The starting design was a nanobody positioned against the sucrose-6-phosphate hydrolase of Hydrogenibacillus schlegelii, mainly through its CDR3 loop. Nothing was measured in the laboratory: all structures were computed, and each mutation was judged by a prediction of interface quality. Residues are numbered sequentially along each chain, not by an antibody scheme.

Target sequence: MAVTRGDRLEIDLTFDVARSTAHRFGIDVRASSNRRERTRLLYDRRARRFRFDRSRSGIVGGVREVSLSAERLRLHLFIDRSSVELFVNDGERSFTARVYPDPGSDGVLIFAEGGAVVVESMRVWRLKNIWAGMLH

Starting nanobody sequence: QVQLAETGGGLVQPGGARTLSCAASESDHPIPVMGWYRQAPGKPRELVAEITDGGRTKYGDSLKGRFTISRDNAANTVNLQMNNLAPEDTALYYCNALVRYGNVLPRYWGQGTQVTVSS

Computed backbone of the complex, before any changes:
């Protein structure tokens, strides 16, 4: 599901894991139009693991992975061109990483595999020099 | 984007009945799940009832069989028949829907309609 486009965003996204049937789900940011370039935030429900996947985020990448069991998954992201900062479940896990996508790779989309994912809420703000947290 | 419009709220005498209705806009398909939540002052929002596009229902534990949910899939409308209303049923009633976008089901909320049961 395409959500928006942007390279300087705040995103507050909550999944209802308990009502979801998908085996794997999450959000891609800094995605190219063909989806081959992306920074992927993925929950693997069967493995009970969360992945911060930069393997397709430009010339430098890797995957960081942590154990996580939750009935509700909140992802709070700050995207600022070449950086992604992420807080999971009110800061129980946090990630900060640099990404090096093509400047035109600004896609934001939600994905699910092996079933459906319930999105409880999603808010997006475009970050400005003066204001944060408002879309205009 | 789907918008939900509630109708049927208002003032009701104890023991009375009322039907809430909600219409969903801007959907090309039957909405997978539609329902009602309520929130009384100072209390958390709670499930009242939900119904799938296949007609499967689920009710909140506190309703004692007094409420019946139904839907019209062609119109994407959901109705809540409320019987034998009591002061504890006083709340803001929210229409709610899980809408399909492939494998993603975003939740949408209406603005709410007030039901007040006067003593």
């Amino acid at each position: 599901m395409a959500v928006t486009r942007g390279d300087r965003l705040e995103i507050d996204l909550t999944f209802d894991v308990a009502r979801s049937t998908a085996h794997r789900f999450g959000i891609d940011v800094r995605a190219s139009s063909n989806r081959r370039e992306r920074t992927r935030l993925l929950y693997d429900r069967r493995a009970r693991r969360f992945r911060f996947d930069r393997s397709r985020s430009g010339i430098v990448g890797g995957v960081r992975e942590v154990s996580l069991s939750a009935e509700r998954l909140r992802l709070h992201l700050f995207i600022d061109r070449s950086s992604v900062e992420l807080f999971v479940n009110d800061g129980e896990r946090s990630f900060t990483a640099r990404v090096y996508p093509d400047p035109g790779s600004d896609g934001v989309l939600i994905f699910a595999e092996g079933g459906a994912v319930v999105v409880e809420s999603m808010r997006v703000w475009r970050l400005k020099n003066i204001w944060a947290g408002m879309l205009h | 984007q789907v918008q939900l419009a509630e109708t049927g709220g208002g003032l009701v005498q104890p023991g009375g009945a009322r039907t809430l209705s909600c219409a969903a806009s801007e959907s090309d398909h039957p909405i997978p799940v539609m329902g009602w939540y309520r929130q009384a002052p100072g209390k958390p929002r709670e499930l009242v009832a939900e119904i799938t596009d296949g007609g499967r229902t689920k009710y909140g534990d506190s309703l004692k069989g007094r409420f019946t949910i139904s839907r019209d899939n062609a119109a994407n409308t959901v109705n809540l028949q409320m019987n034998n209303l009591a002061p504890e049923d006083t709340a803001l009633y929210y229409c709610n829907a899980l809408v399909r976008y492939g494998n993603v089901l975003p939740r949408y909320w209406g603005q709410g309609t007030q039901v007040t049961v006067s003593s």

CDR3 lay along a target strand, with the backbones of binder N103, L105 and R107 hydrogen-bonded to those of target V117 and V119. Binder V104 rested against target M1, I110 and V117, binder Y101 and P106 against M1, and binder L98 and L105 against V118. Binder R107 formed a salt bridge with target E120 and lay near R19, a residue in a target helix that was itself paired with E50 of CDR2.

The first variant carried P32A, in CDR1, and had higher predicted affinity than the starting design. Neither proline nor alanine made lasting contact with the target, so the interface offered no direct explanation. Releasing proline's backbone constraint may have let the binder's loops settle differently. The mutation was carried forward.

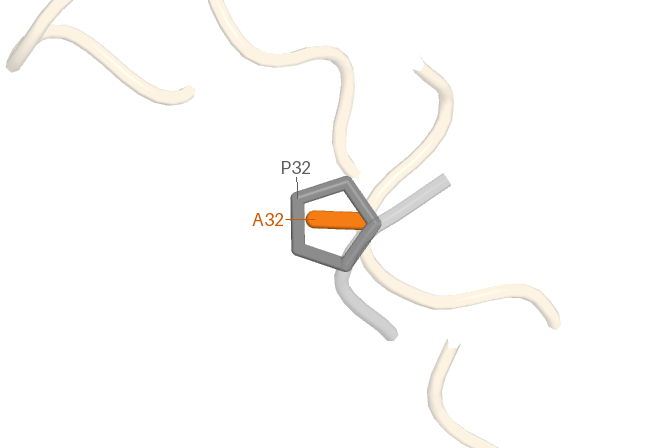
P32A, with no target residue near enough to draw; close-ups show the old side chain in gray, the new one in orange and target residues in blue. These views use one predicted model apiece and draw its polar contacts as dashes; the description keeps to bonds found in a majority of the models.

P106K, in CDR3, left predicted affinity essentially unchanged from the best design so far. Proline had touched target M1, whereas lysine lay against V119 and M122. One nonpolar contact surface appeared to have been traded for another of similar value, and proline was retained.

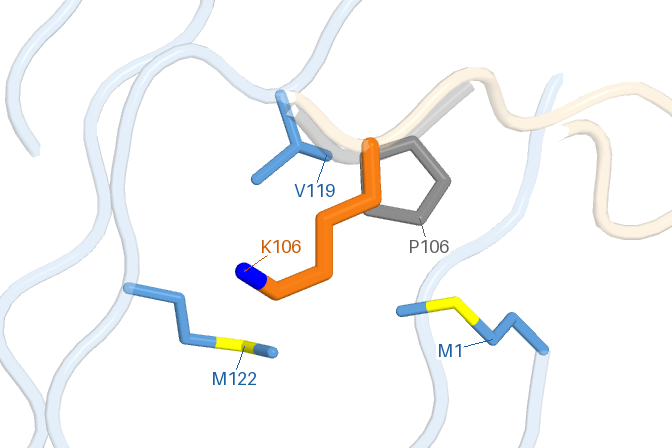
P106K with target M1, V119 and M122.

With V104A, predicted affinity was far lower. In the best design so far, this valine sat among target M1, I110, F111 and V117, and the alanine variant could not be placed on the target with confidence. A single methyl group was probably too small to fill this hydrophobic site.

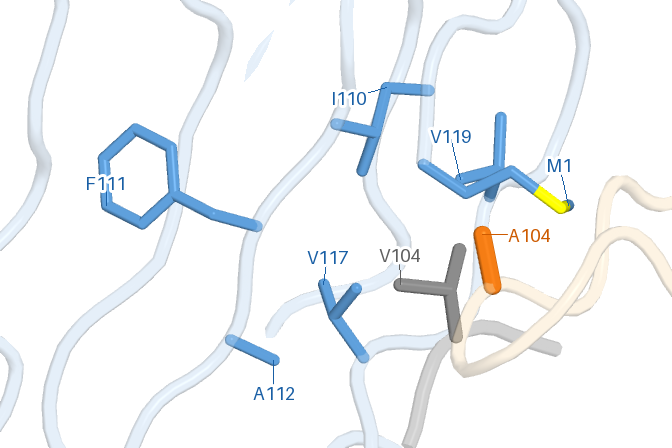
V104A with target M1, I110, F111, A112, V117 and V119.

V104Y, at the same position, also gave much lower predicted affinity. Tyrosine kept valine's partners, reached target A112 and hydrogen-bonded to the backbone of M1 and I110, while binder P106 lost its contact with M1. The large ring may have fitted only by displacing the neighboring loop. Extra contacts did not amount to a better fit, and valine stayed.

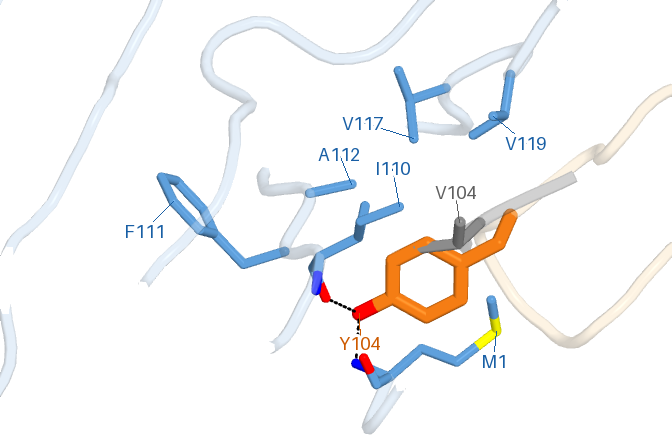
V104Y with target M1, I110, F111, A112, V117 and V119.

Predicted affinity was lower for E50G, in CDR2. The glutamate's salt bridge with target R19 disappeared, and glycine made no persistent contact in its place. This suggested that a negative charge facing the arginine was useful, so glutamate was kept.

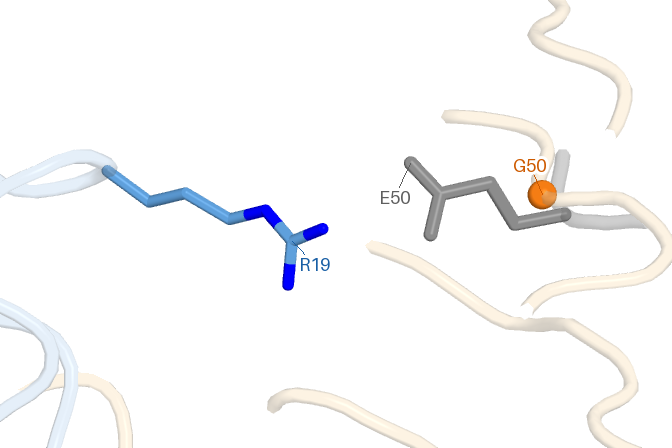
E50G with target R19.

R107S, in CDR3, raised predicted affinity. In the best design so far, the arginine leaned on target E120, no longer with a salt bridge, and held its positive charge near target R19. Serine gave up the E120 contact but preserved the backbone hydrogen bond to V119. Target R19 also gained a hydrogen bond from binder N96 and a contact with binder L98. Removing a bulky, like-charged neighbor probably allowed R19 to settle against the binder. The design with P32A and R107S became the best so far.

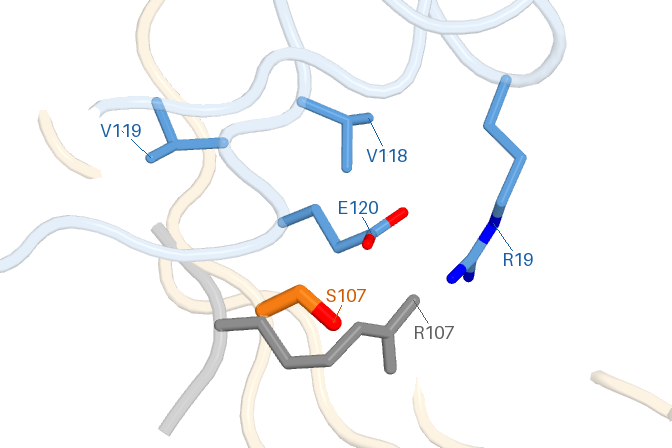
R107S with target R19, V118, V119 and E120.

The next variant, L98E in CDR3, had far lower predicted affinity. Leucine had lain against both target R19 and V118. Glutamate formed a salt bridge with R19 but left V118, and the hydrogen bond from binder N96 to R19 was lost. Binder N103, S107 and W109 gained hydrogen bonds to the target backbone, yet these did not compensate. Leucine's nonpolar fit was apparently worth more here than another charge pair.

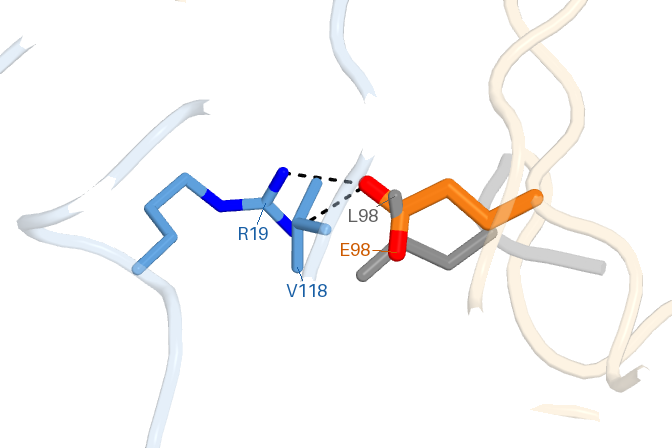
L98E with target R19 and V118.

N103R made no appreciable difference to predicted affinity. Asparagine had hydrogen-bonded to the backbone of target A112, and arginine bonded to that of G115 instead, while still touching A112. The backbone pairing with target V117 survived, which may explain why the exchange was tolerated. Asparagine was retained.

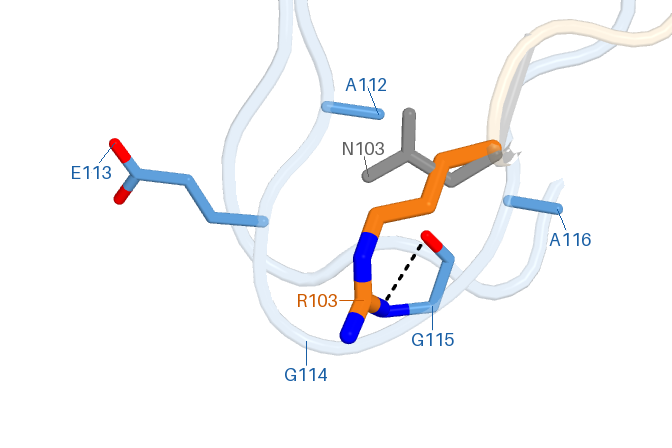
N103R with target A112, E113, G114, G115 and A116.

For V104D, predicted affinity fell sharply. Valine's contacts with target M1, I110 and V117 gave way to a complex with no reliable placement. Aspartate is close to valine in size, but burying its charge among hydrophobic side chains would be costly. Together with the alanine and tyrosine variants, this pointed to a site selective for both size and nonpolar character.

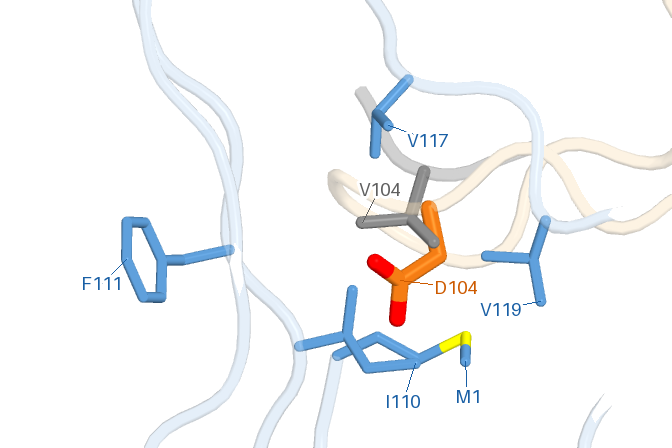
V104D laid onto the earlier design's pose, with target M1, I110, F111, V117 and V119.

L98P resulted in much lower predicted affinity. Proline touched target R19 and V118 just as leucine had, so the partners at this position did not explain the loss. Elsewhere, binder L105 came away from target A116, and binder S107 gained a hydrogen bond to the V119 backbone. Proline's shorter, rigid ring may have fitted less well or distorted the base of CDR3.

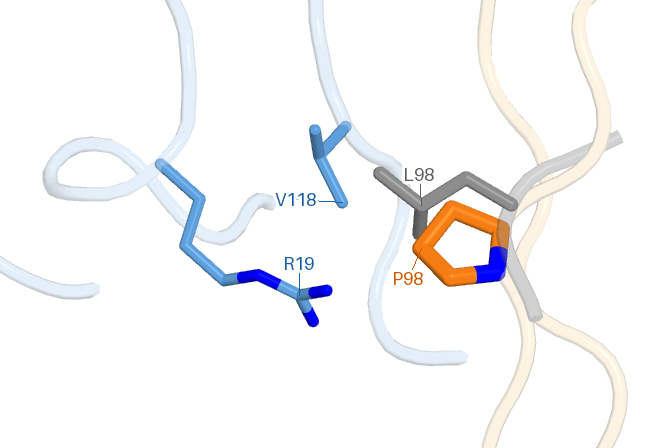
L98P with target R19 and V118.

Predicted affinity was likewise far lower with L98G. Lacking a side chain, glycine kept neither of leucine's contacts with target R19 and V118, and binder N96 lost its hydrogen bond to R19. New bonds from binder S107 and W109 to the target backbone did not offset what was probably a gap in the interface.

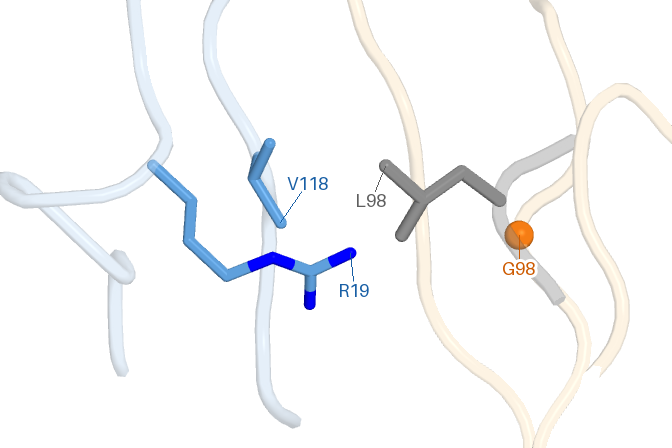
L98G with target R19 and V118.

L105I, an exchange between isomers in CDR3, lowered predicted affinity by a large margin. Isoleucine retained leucine's contacts with target A116 and V118 and its backbone hydrogen bonds to V117 and V119. The losses were nearby: binder L98 no longer touched V118, and binder N96 no longer bonded to R19. Branching closer to the backbone may have disturbed how these side chains fitted together, and leucine was kept.

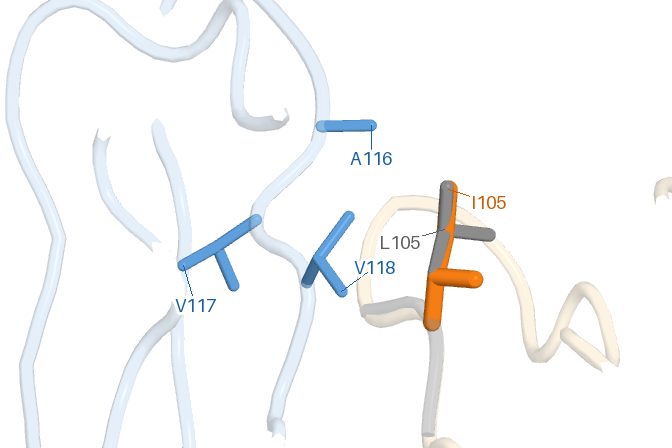
L105I with target A116, V117 and V118.

The L98Y variant had far lower predicted affinity. Tyrosine stayed against target V118 and replaced leucine's packing on R19 with a hydrogen bond. Binder S107 gained bonds to the backbone of target V119 and E120, but binder N96 lost R19 and binder L105 lost A116. The ring may have crowded its neighbors. Charged, rigid, minimal and aromatic replacements had all fared badly, suggesting that the site suited leucine's particular size and shape.

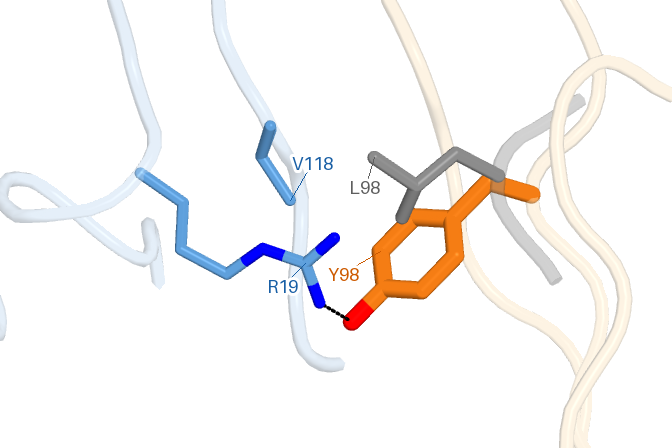
L98Y with target R19 and V118.

With N103H, predicted affinity stayed about level. Histidine gave up asparagine's contacts with target A112, hydrogen-bonded to the backbone of G115 and maintained the backbone pairing with V117. As with arginine, a different polar side chain seemed to serve equally well, and the mutation was not adopted.

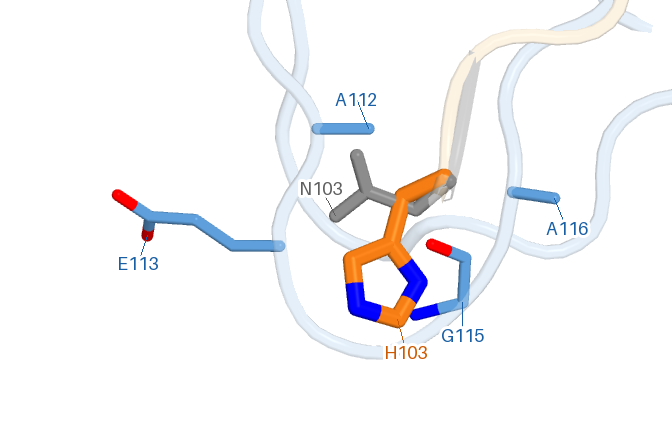
N103H with target A112, E113, G115 and A116.

P106Q produced no clear shift in predicted affinity. Glutamine left proline's partner, target M1, to lie against V119 and hydrogen-bond to its backbone. Like lysine, it appeared to exchange one contact for another without net benefit, so proline remained.

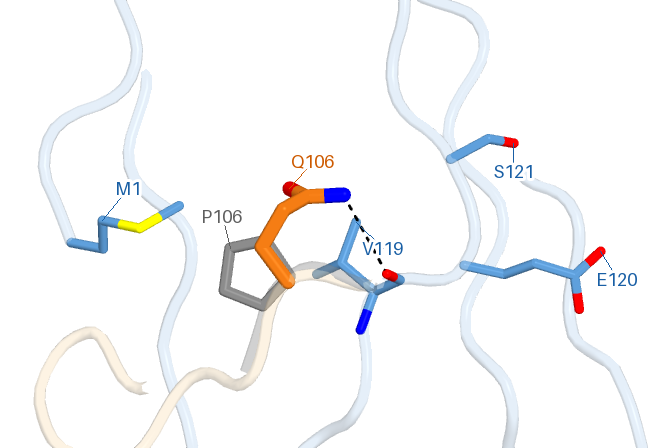
P106Q with target M1, V119, E120 and S121.

Predicted affinity was higher with P106F. Phenylalanine kept proline's contact with target M1 and added V119. Proline, lysine and glutamine had each reached only one of these residues, so the gain plausibly came from a broad nonpolar ring covering both. The mutation was carried forward.

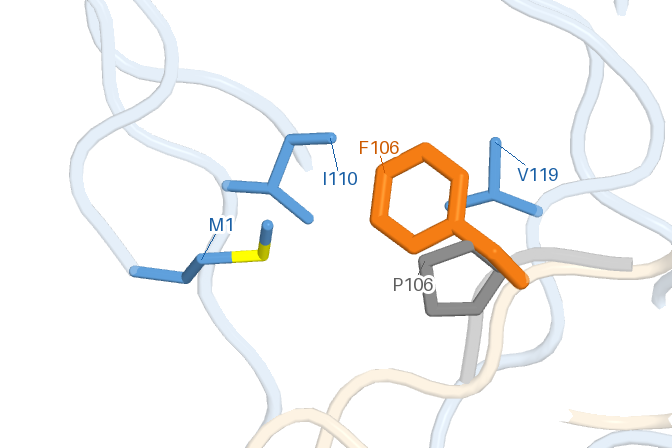
P106F with target M1, I110 and V119.

The best design overall combined P32A, R107S and P106F. Its predicted affinity was far higher than that of the starting design, and its interface was modelled with confidence. CDR3 remained paired with the target strand, while target R19 was surrounded by binder E50, N96, L98 and the framework residue Y37.

Final nanobody sequence: QVQLAETGGGLVQPGGARTLSCAASESDHPIAVMGWYRQAPGKPRELVAEITDGGRTKYGDSLKGRFTISRDNAANTVNLQMNNLAPEDTALYYCNALVRYGNVLFSYWGQGTQVTVSS

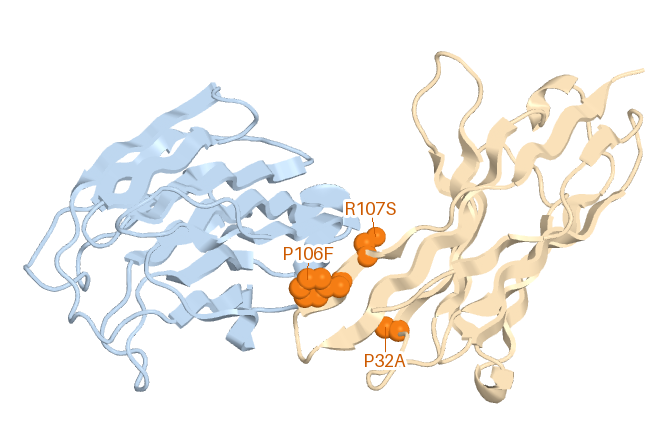
The final complex, with the target in pale blue, the binder in pale orange and the side chains that differ from the start as orange spheres.

For this target, the predictions favored a CDR3 backbone paired with target V117 and V119 and flanked by closely fitted nonpolar side chains. These were valine at binder position 104 against target M1, I110 and V117, leucines at 98 and 105 against target V118, and phenylalanine at 106 spanning target M1 and V119. Around target R19, they favored glutamate at binder position 50 and a small, uncharged residue at 107 in place of arginine. Binder position 103 accepted each polar side chain tried, and alanine was preferred to proline at 32, away from the contact surface. The changes to avoid, by these predictions, were removing the negative charge at 50, shrinking, enlarging or charging the side chains at 98 and 104, and altering the branching at 105. New hydrogen bonds or salt bridges did not make up for a disturbed nonpolar fit.